User: The target is a chemoreceptor zinc-binding domain-containing protein from Aquitalea, and the site is a mostly helical surface. The binder is an antibody Fv, numbered sequentially along each chain.

Target: MNLEDALLLHFEMKLELRMAMLEGRKLDCAQIADACSCELGRWLQEEGRTNCAQYAAYLQLVENHRQFHLEAARVAELINQGQFDAASEALAVGPSRYSQLSSAVGSGIAELRKRLFQQFSH

Starting binder: VH: EVQLVESGGGLVQPGGSLRLSCAASGFTVKYGRMNWVRQAPGKGLEWVGEIRSFFAGSTTHYAESVKGRFTISRDDSKNSLYLQMNSLKTEDTAVYYCARMLYSMDLEFGGFGGFDPWGQGTTVTVSS VL: DIVMTQTPLSLSVTPGQPASISCKSSQSLLFRDGGNPLNWVLQKPGQSPQRLIYEASNRASGVPDRFSGSGSGTDFTLKISRVEAEDVGVYYCMQDMKGYTFGQGTKLEIK

Predicted complex (target, then binder):
Amino acid sequence: MNLEDALLLHFEMKLELRMAMLEGRKLDCAQIADACSCELGRWLQEEGRTNCAQYAAYLQLVENHRQFHLEAARVAELINQGQFDAASEALAVGPSRYSQLSSAVGSGIAELRKRLFQQFSH
Amino acid sequence: EVQLVESGGGLVQPGGSLRLSCAASGFTVKYGRMNWVRQAPGKGLEWVGEIRSFFAGSTTHYAESVKGRFTISRDDSKNSLYLQMNSLKTEDTAVYYCARMLYSMDLEFGGFGGFDPWGQGTTVTVSS
Amino acid sequence: DIVMTQTPLSLSVTPGQPASISCKSSQSLLFRDGGNPLNWVLQKPGQSPQRLIYEASNRASGVPDRFSGSGSGTDFTLKISRVEAEDVGVYYCMQDMKGYTFGQGTKLEIK
């Protein structure tokens, strides 16, 4: 069960975007956009699909996770172009699309953990 | 429960070497931001260095006072963090803690959530 | 390096009274997205450090609500509304914007 670890990797994304701006590093936007290559994405295609595909929450998480990676990649492109004020606004707490998608992914993960815990309580 | 346990401290002469270990349980070190922090006798806390998560490329970063002398590494199969200390000086005498940097609990806010847990520490004494 | 300066370095407080500790950074910690990467850490006598506050004002899990953090940019404050005997120890501020640097510590004692 790697769902908690996948959650940690997911929340790491904002920190790495911030650090790239501070360090002046370029980011691999295509890699960031690829939701299937991260640990949560692999779990969703494998164990998550097998055990949770019957839940509407699973389908919602798959789509929100995909959209999260696309938004993160958009922010990474702004960073690579040196548009740091725009990137920072895109990451802003509250109304930003990034923050809304991050919250939706976190809520979806918590719901699936709850469903899986109930499955193994017997 | 989440725990970190340091080991490998001892007495060493100036110019010597020592390797500290930090065994983790309750979480996967590979996906964490892991750190060493030290405290000289009667003094405050001083950050030594970090190894970033696998997602962030597992890069290492060090305080200027130890750069070039200390090396942080991780063994994912043993869920353990290491600090290799070379060319030791008397000012390196300290209790050495390992610590995990958390993510913020506010999903909308993001960022770091502070060091948690801390290990119990292991004592390094550099003396003639 | 970002230098963190705490005042006072020592504080003696009657139980039940408030306490306040100041932390000042050599550079603004206000990150462009609105974050303030400033932490407060407590080390009780004979113990390992423990986290208290992250992002300037957020209490860590299990920290009593008598502890509060405030400030932004370069000036930060930790307040204890009513000091209790269990609050004795050394309080450190720490920035996590660029590397990690600690203040010198403030020793809190009961008088």

Advisor: Every structure and outcome I describe is computed, with no experimental check. The starting binder has no reliably placed pose, so its contacts are unknown.

User: How's binding affected by the replacement VH Tyr103Arg, in CDR-H3?

Advisor: Negatively, by prediction. The pose stays uncertain, so contacts cannot explain why.

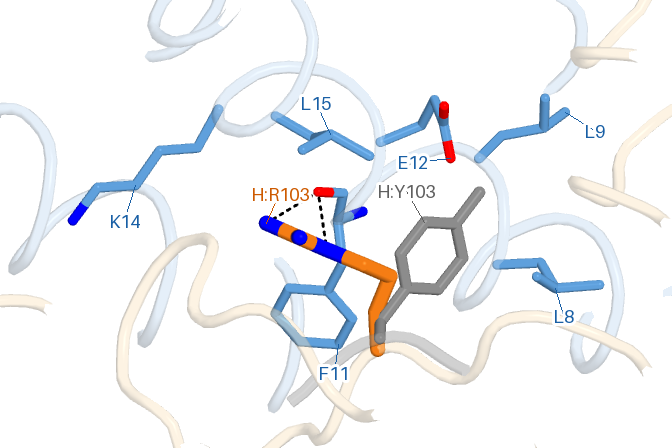
VH Tyr103Arg (old side chain gray, new orange) with target residues in blue, including Leu8, Phe11, Glu12 and Leu15. In every panel, a dashed line is a polar contact in that particular model; the description keeps to bonds found in a majority of the models.

User: What's your best estimate for VH Arg52Gly/Phe112Tyr, in CDR-H2 and CDR-H3: does it strengthen, weaken or preserve binding?

Advisor: Weakens, by this estimate, again with no dependable pose to interpret.

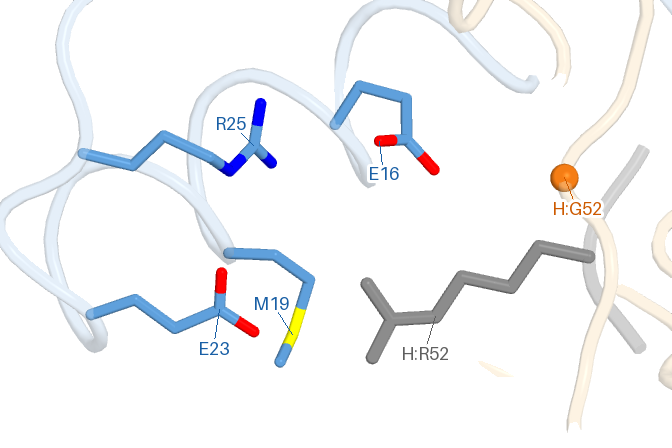
VH Arg52Gly with target Glu16, Met19, Glu23 and Arg25.

User: Is binding stronger or weaker with VH Arg33Phe/Leu107Arg, in CDR-H1 and CDR-H3, plus VL Glu55Tyr, in CDR-L2?

Advisor: Weaker, as modelled. The binder's placement remains unresolved.

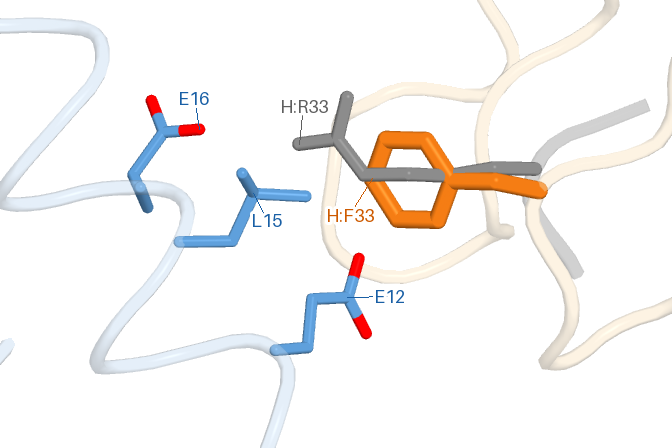
VH Arg33Phe with target Glu12, Leu15 and Glu16.

User: Would binding suffer with VH Tyr31Asp/Phe55Ser, in CDR-H1 and CDR-H2?

Advisor: Yes, it is predicted to. Two aromatic rings go, but without a settled pose I cannot say what they touch. The start remains the parent sequence, on which the next variant is built.

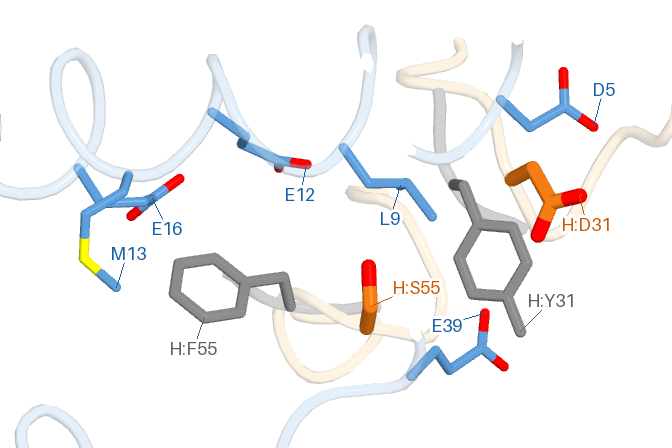
VH Tyr31Asp/Phe55Ser with target Asp5, Leu9, Glu12 and Glu39.

User: How's binding affected by VH Arg33Trp alone?

Advisor: Positively, by prediction, and a defined pose appears. Trp33 hydrogen-bonds to target Glu12 and rests against Leu15. Its indole probably suits this mixed patch by offering both an NH donor and a broad nonpolar face. This becomes the parent sequence.

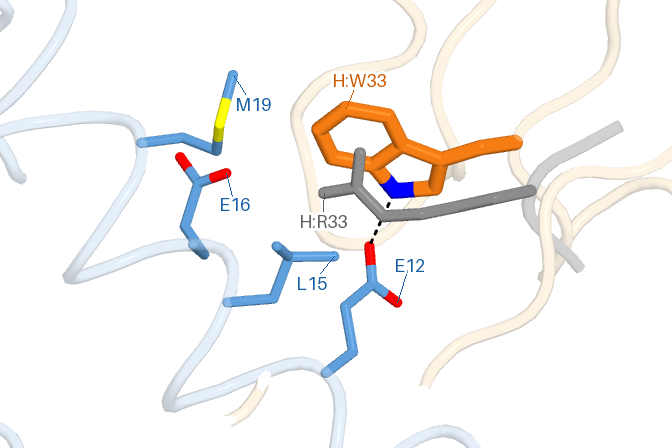
VH Arg33Trp with target Glu12, Leu15, Glu16 and Met19.

User: VH Phe55 now touches target Leu9, while VH Tyr103 lies against Leu8, Glu12 and Leu15 and hydrogen-bonds to Glu12. Does VH Phe55Ser/Tyr103Trp strengthen, weaken or preserve binding?

Advisor: Strengthens it greatly, by this estimate. Ser55 hydrogen-bonds to target Glu12. Trp103 keeps the tyrosine's neighbours, adds Phe11 and hydrogen-bonds to the Leu8 backbone. Elsewhere, VH Lys30 gains a salt bridge to target Glu39 and VH Leu107 engages Phe11 and Lys14, while VH Tyr31 leaves Leu9.

The larger ring may cover the helix's hydrophobic face better, though neither replacement is tested alone. Both carry forward.

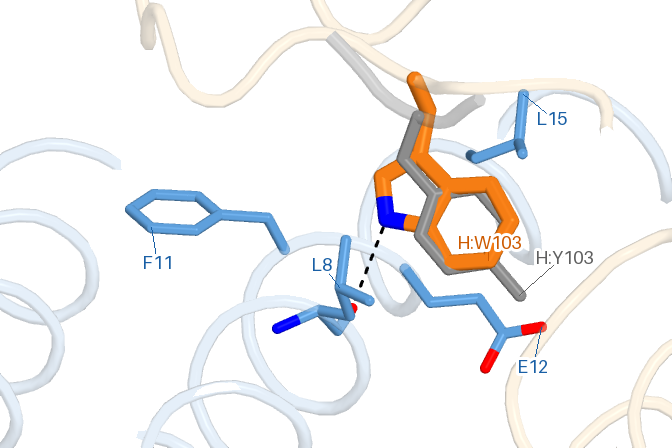
VH Tyr103Trp with target Leu8, Phe11, Glu12 and Leu15.

User: Take VH Tyr31Asn/Met105Ala/Leu107Gly. Tyr31 contacts target Met1, Asp5 and Glu39, hydrogen-bonding to the last. In CDR-H3, Met105 covers target Leu7, Leu8 and Phe11, and Leu107 meets Phe11 and Ser103, with a backbone hydrogen bond to Lys14. Stronger or weaker?

Advisor: Much weaker, as modelled, and the binder shifts. Asn31 touches target Asp5 and Leu9, Ala105 keeps only Phe11, and Gly107 holds no lasting contact. Shrinking all three side chains probably sacrifices too much buried surface.

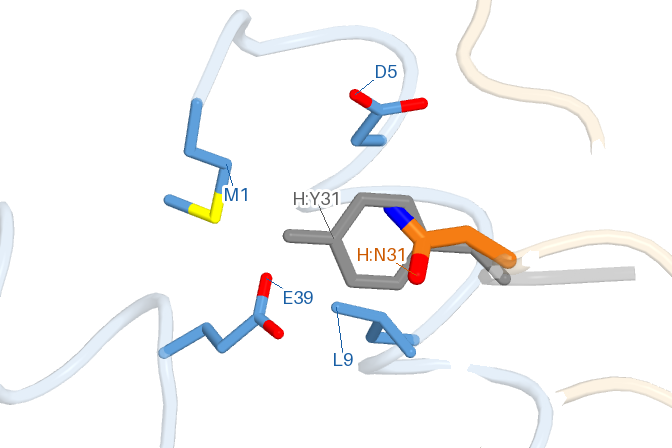
VH Tyr31Asn with target Met1, Asp5, Leu9 and Glu39.

User: VH Met105 sits on that Leu7, Leu8 and Phe11 patch, and VH Glu108 against target Val93. Would binding suffer with VH Met105Trp/Glu108Met?

Advisor: Yes, severely, by prediction. Trp105 only grazes target Phe11, and Met108 has no stable partner. The binder moves, gaining contacts with target Glu4, Asp5 and Leu8 but losing the Glu39 salt bridge, the Lys14 hydrogen bond and a Met1 contact. A rigid indole may not fit where flexible methionine does, although Met108 could share the blame.

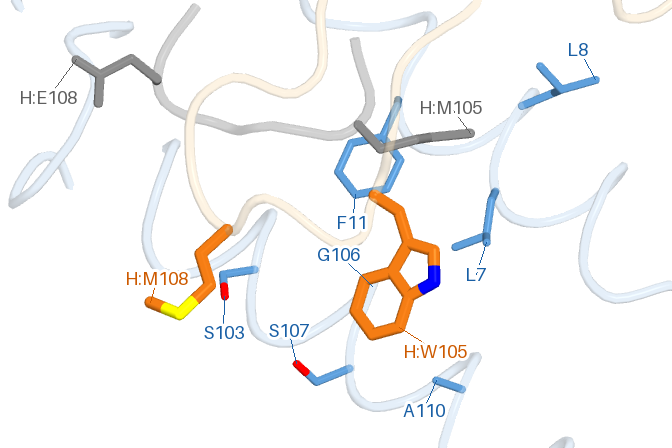
VH Met105Trp/Glu108Met with target Leu7, Leu8, Phe11 and Ser103.

User: In CDR-H2, VH Phe54 skims target Glu39 and VH Ser55 hydrogen-bonds to Glu12. In CDR-L1, VL Pro37 brushes target Arg18. How's binding affected by VH Phe54Lys/Ser55Phe with VL Pro37Phe?

Advisor: Positively, as computed. The restored Phe55 spreads over target Leu9, Glu12, Met13 and Glu16, VL Phe37 meets Leu22, and the VH Phe109 backbone gains a hydrogen bond to Arg18. Lys54 sits near target Arg42, a potentially repulsive pairing. The added aromatic packing plausibly outweighs that, but the effects are not separated. All three enter the parent sequence.

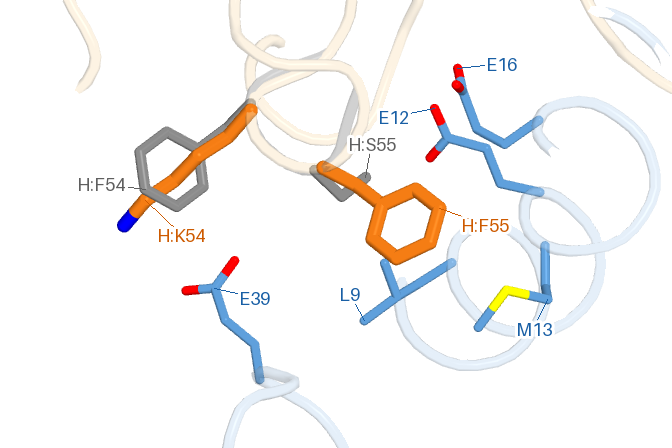
VH Phe54Lys/Ser55Phe with target Leu9, Glu12, Met13, Glu16 and Glu39.

User: With VH Phe55 on that stretch and VH Met105 still on its hydrophobic patch, does VH Phe55Asn/Met105Pro strengthen, weaken or preserve binding?

Advisor: Weakens, by this estimate. Asn55 hardly reaches target Leu9 and Glu12, and Pro105 retains only Phe11. VH Tyr31 also leaves target Met1. New contacts with target Glu4 and Asp5 apparently cannot repay the lost nonpolar packing.

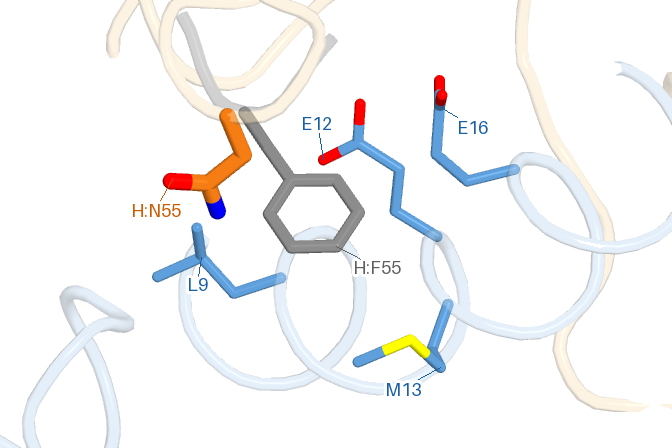
VH Phe55Asn with target Leu9, Glu12, Met13 and Glu16.

User: VH Asp106 has no persistent target contact. VL Arg32, in CDR-L1, lies against target Phe84 and Ser88 and forms a salt bridge with Asp85. Is binding stronger or weaker with VH Asp106Thr plus VL Arg32Met?

Advisor: Neither; it is predicted to be about equal. Thr106 stays unengaged, and Met32 keeps the packing without the salt bridge, suggesting that this charge pair adds little.

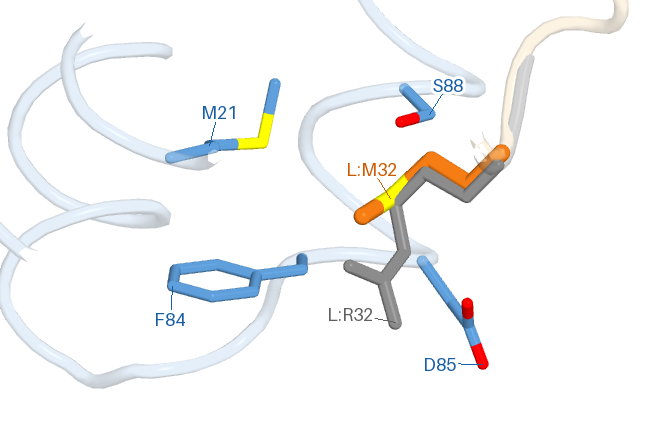
VL Arg32Met with target Met21, Phe84, Asp85 and Ser88.

User: VH Glu108 touches target Val93, and its backbone now hydrogen-bonds to Lys14. Would binding suffer with VH Glu108Pro?

Advisor: No, it is expected to hold steady. Proline keeps both interactions, so the carboxylate seems dispensable. The parent sequence stays unchanged.

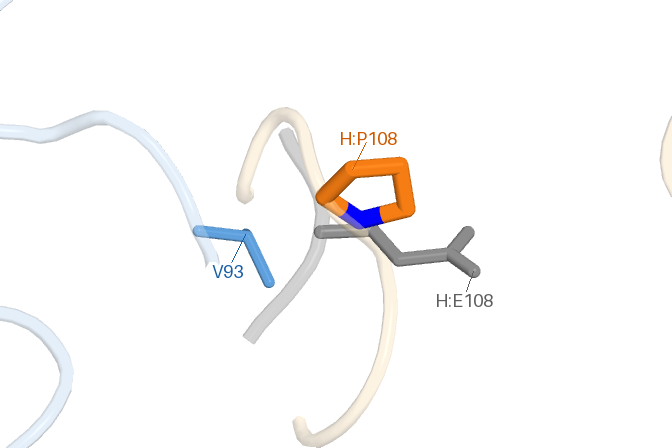
VH Glu108Pro with target Val93.

User: How's binding affected by VH Lys30Asn/Trp33Arg/Phe55Tyr? Lys30 pairs with target Glu39, Trp33 engages Glu12 and Leu15, and Phe55 covers Leu9, Glu12, Met13 and Glu16.

Advisor: Very negatively, by prediction. Asn30 loses its hold, Tyr55 keeps only target Leu9, and VH Phe112 leaves Met19. Arg33 still touches target Leu15 and forms salt bridges with Glu12 and Glu16. These apparently cannot offset the combined losses, though no single replacement can be blamed.

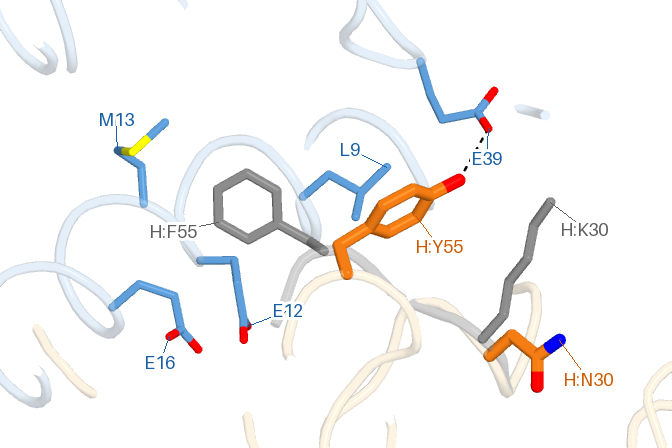
VH Lys30Asn/Phe55Tyr with target Leu9, Glu12, Met13, Glu16 and Glu39.

User: VH Glu108 still meets target Lys14 and Val93, and VL Met97, in CDR-L3, touches Leu22. Does VH Glu108Val with VL Met97Leu strengthen, weaken or preserve binding?

Advisor: Preserves it, by this estimate. Val108 makes only glancing contact with target Lys14 and Val93, while Leu97 maintains the Leu22 contact, probably because it is similarly sized and nonpolar. Neither carries forward.

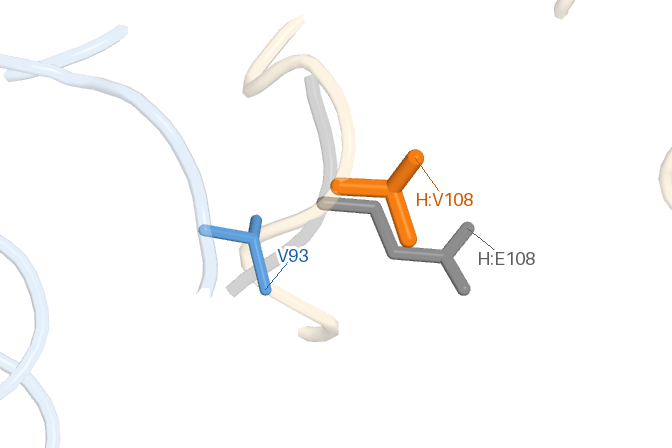
VH Glu108Val with target Val93.

User: Which variant is best overall?

Advisor: The one carrying VH Arg33Trp/Phe54Lys/Tyr103Trp and VL Pro37Phe, whose predicted binding is far better than the start's.

Its sequence: VH: EVQLVESGGGLVQPGGSLRLSCAASGFTVKYGWMNWVRQAPGKGLEWVGEIRSKFAGSTTHYAESVKGRFTISRDDSKNSLYLQMNSLKTEDTAVYYCARMLWSMDLEFGGFGGFDPWGQGTTVTVSS VL: DIVMTQTPLSLSVTPGQPASISCKSSQSLLFRDGGNFLNWVLQKPGQSPQRLIYEASNRASGVPDRFSGSGSGTDFTLKISRVEAEDVGVYYCMQDMKGYTFGQGTKLEIK

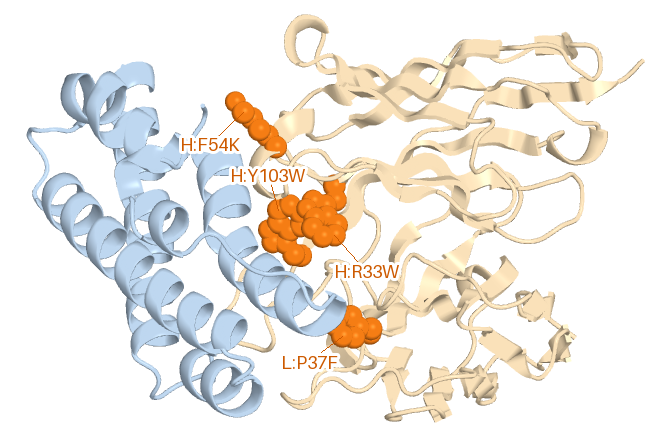
The whole complex, with the target pale blue, the binder pale orange and side chains that differ from the start as orange spheres.

User: What does this target want from a binder?

Advisor: The predictions favor aromatic and nonpolar coverage of its helical face. That means tryptophans at VH 33 and 103, combining hydrogen bonds with packing around target Leu8, Phe11, Glu12 and Leu15. It also means phenylalanine at VH 55 over target Leu9 and Met13, flexible methionine at VH 105 beside Leu7, and phenylalanine at VL 37 on Leu22. VH Lys30 and Tyr31 supply polar partners for target Glu39. Only Trp33's benefit is isolated; the rest is inferred from grouped replacements.

VH 106 and 108 and VL 32 and 97 appear more tolerant. The predictions argue against shrinking the main packing residues, crowding VH 105, or trading the aromatics at VH 33 and 103 for arginine merely because target glutamates lie nearby.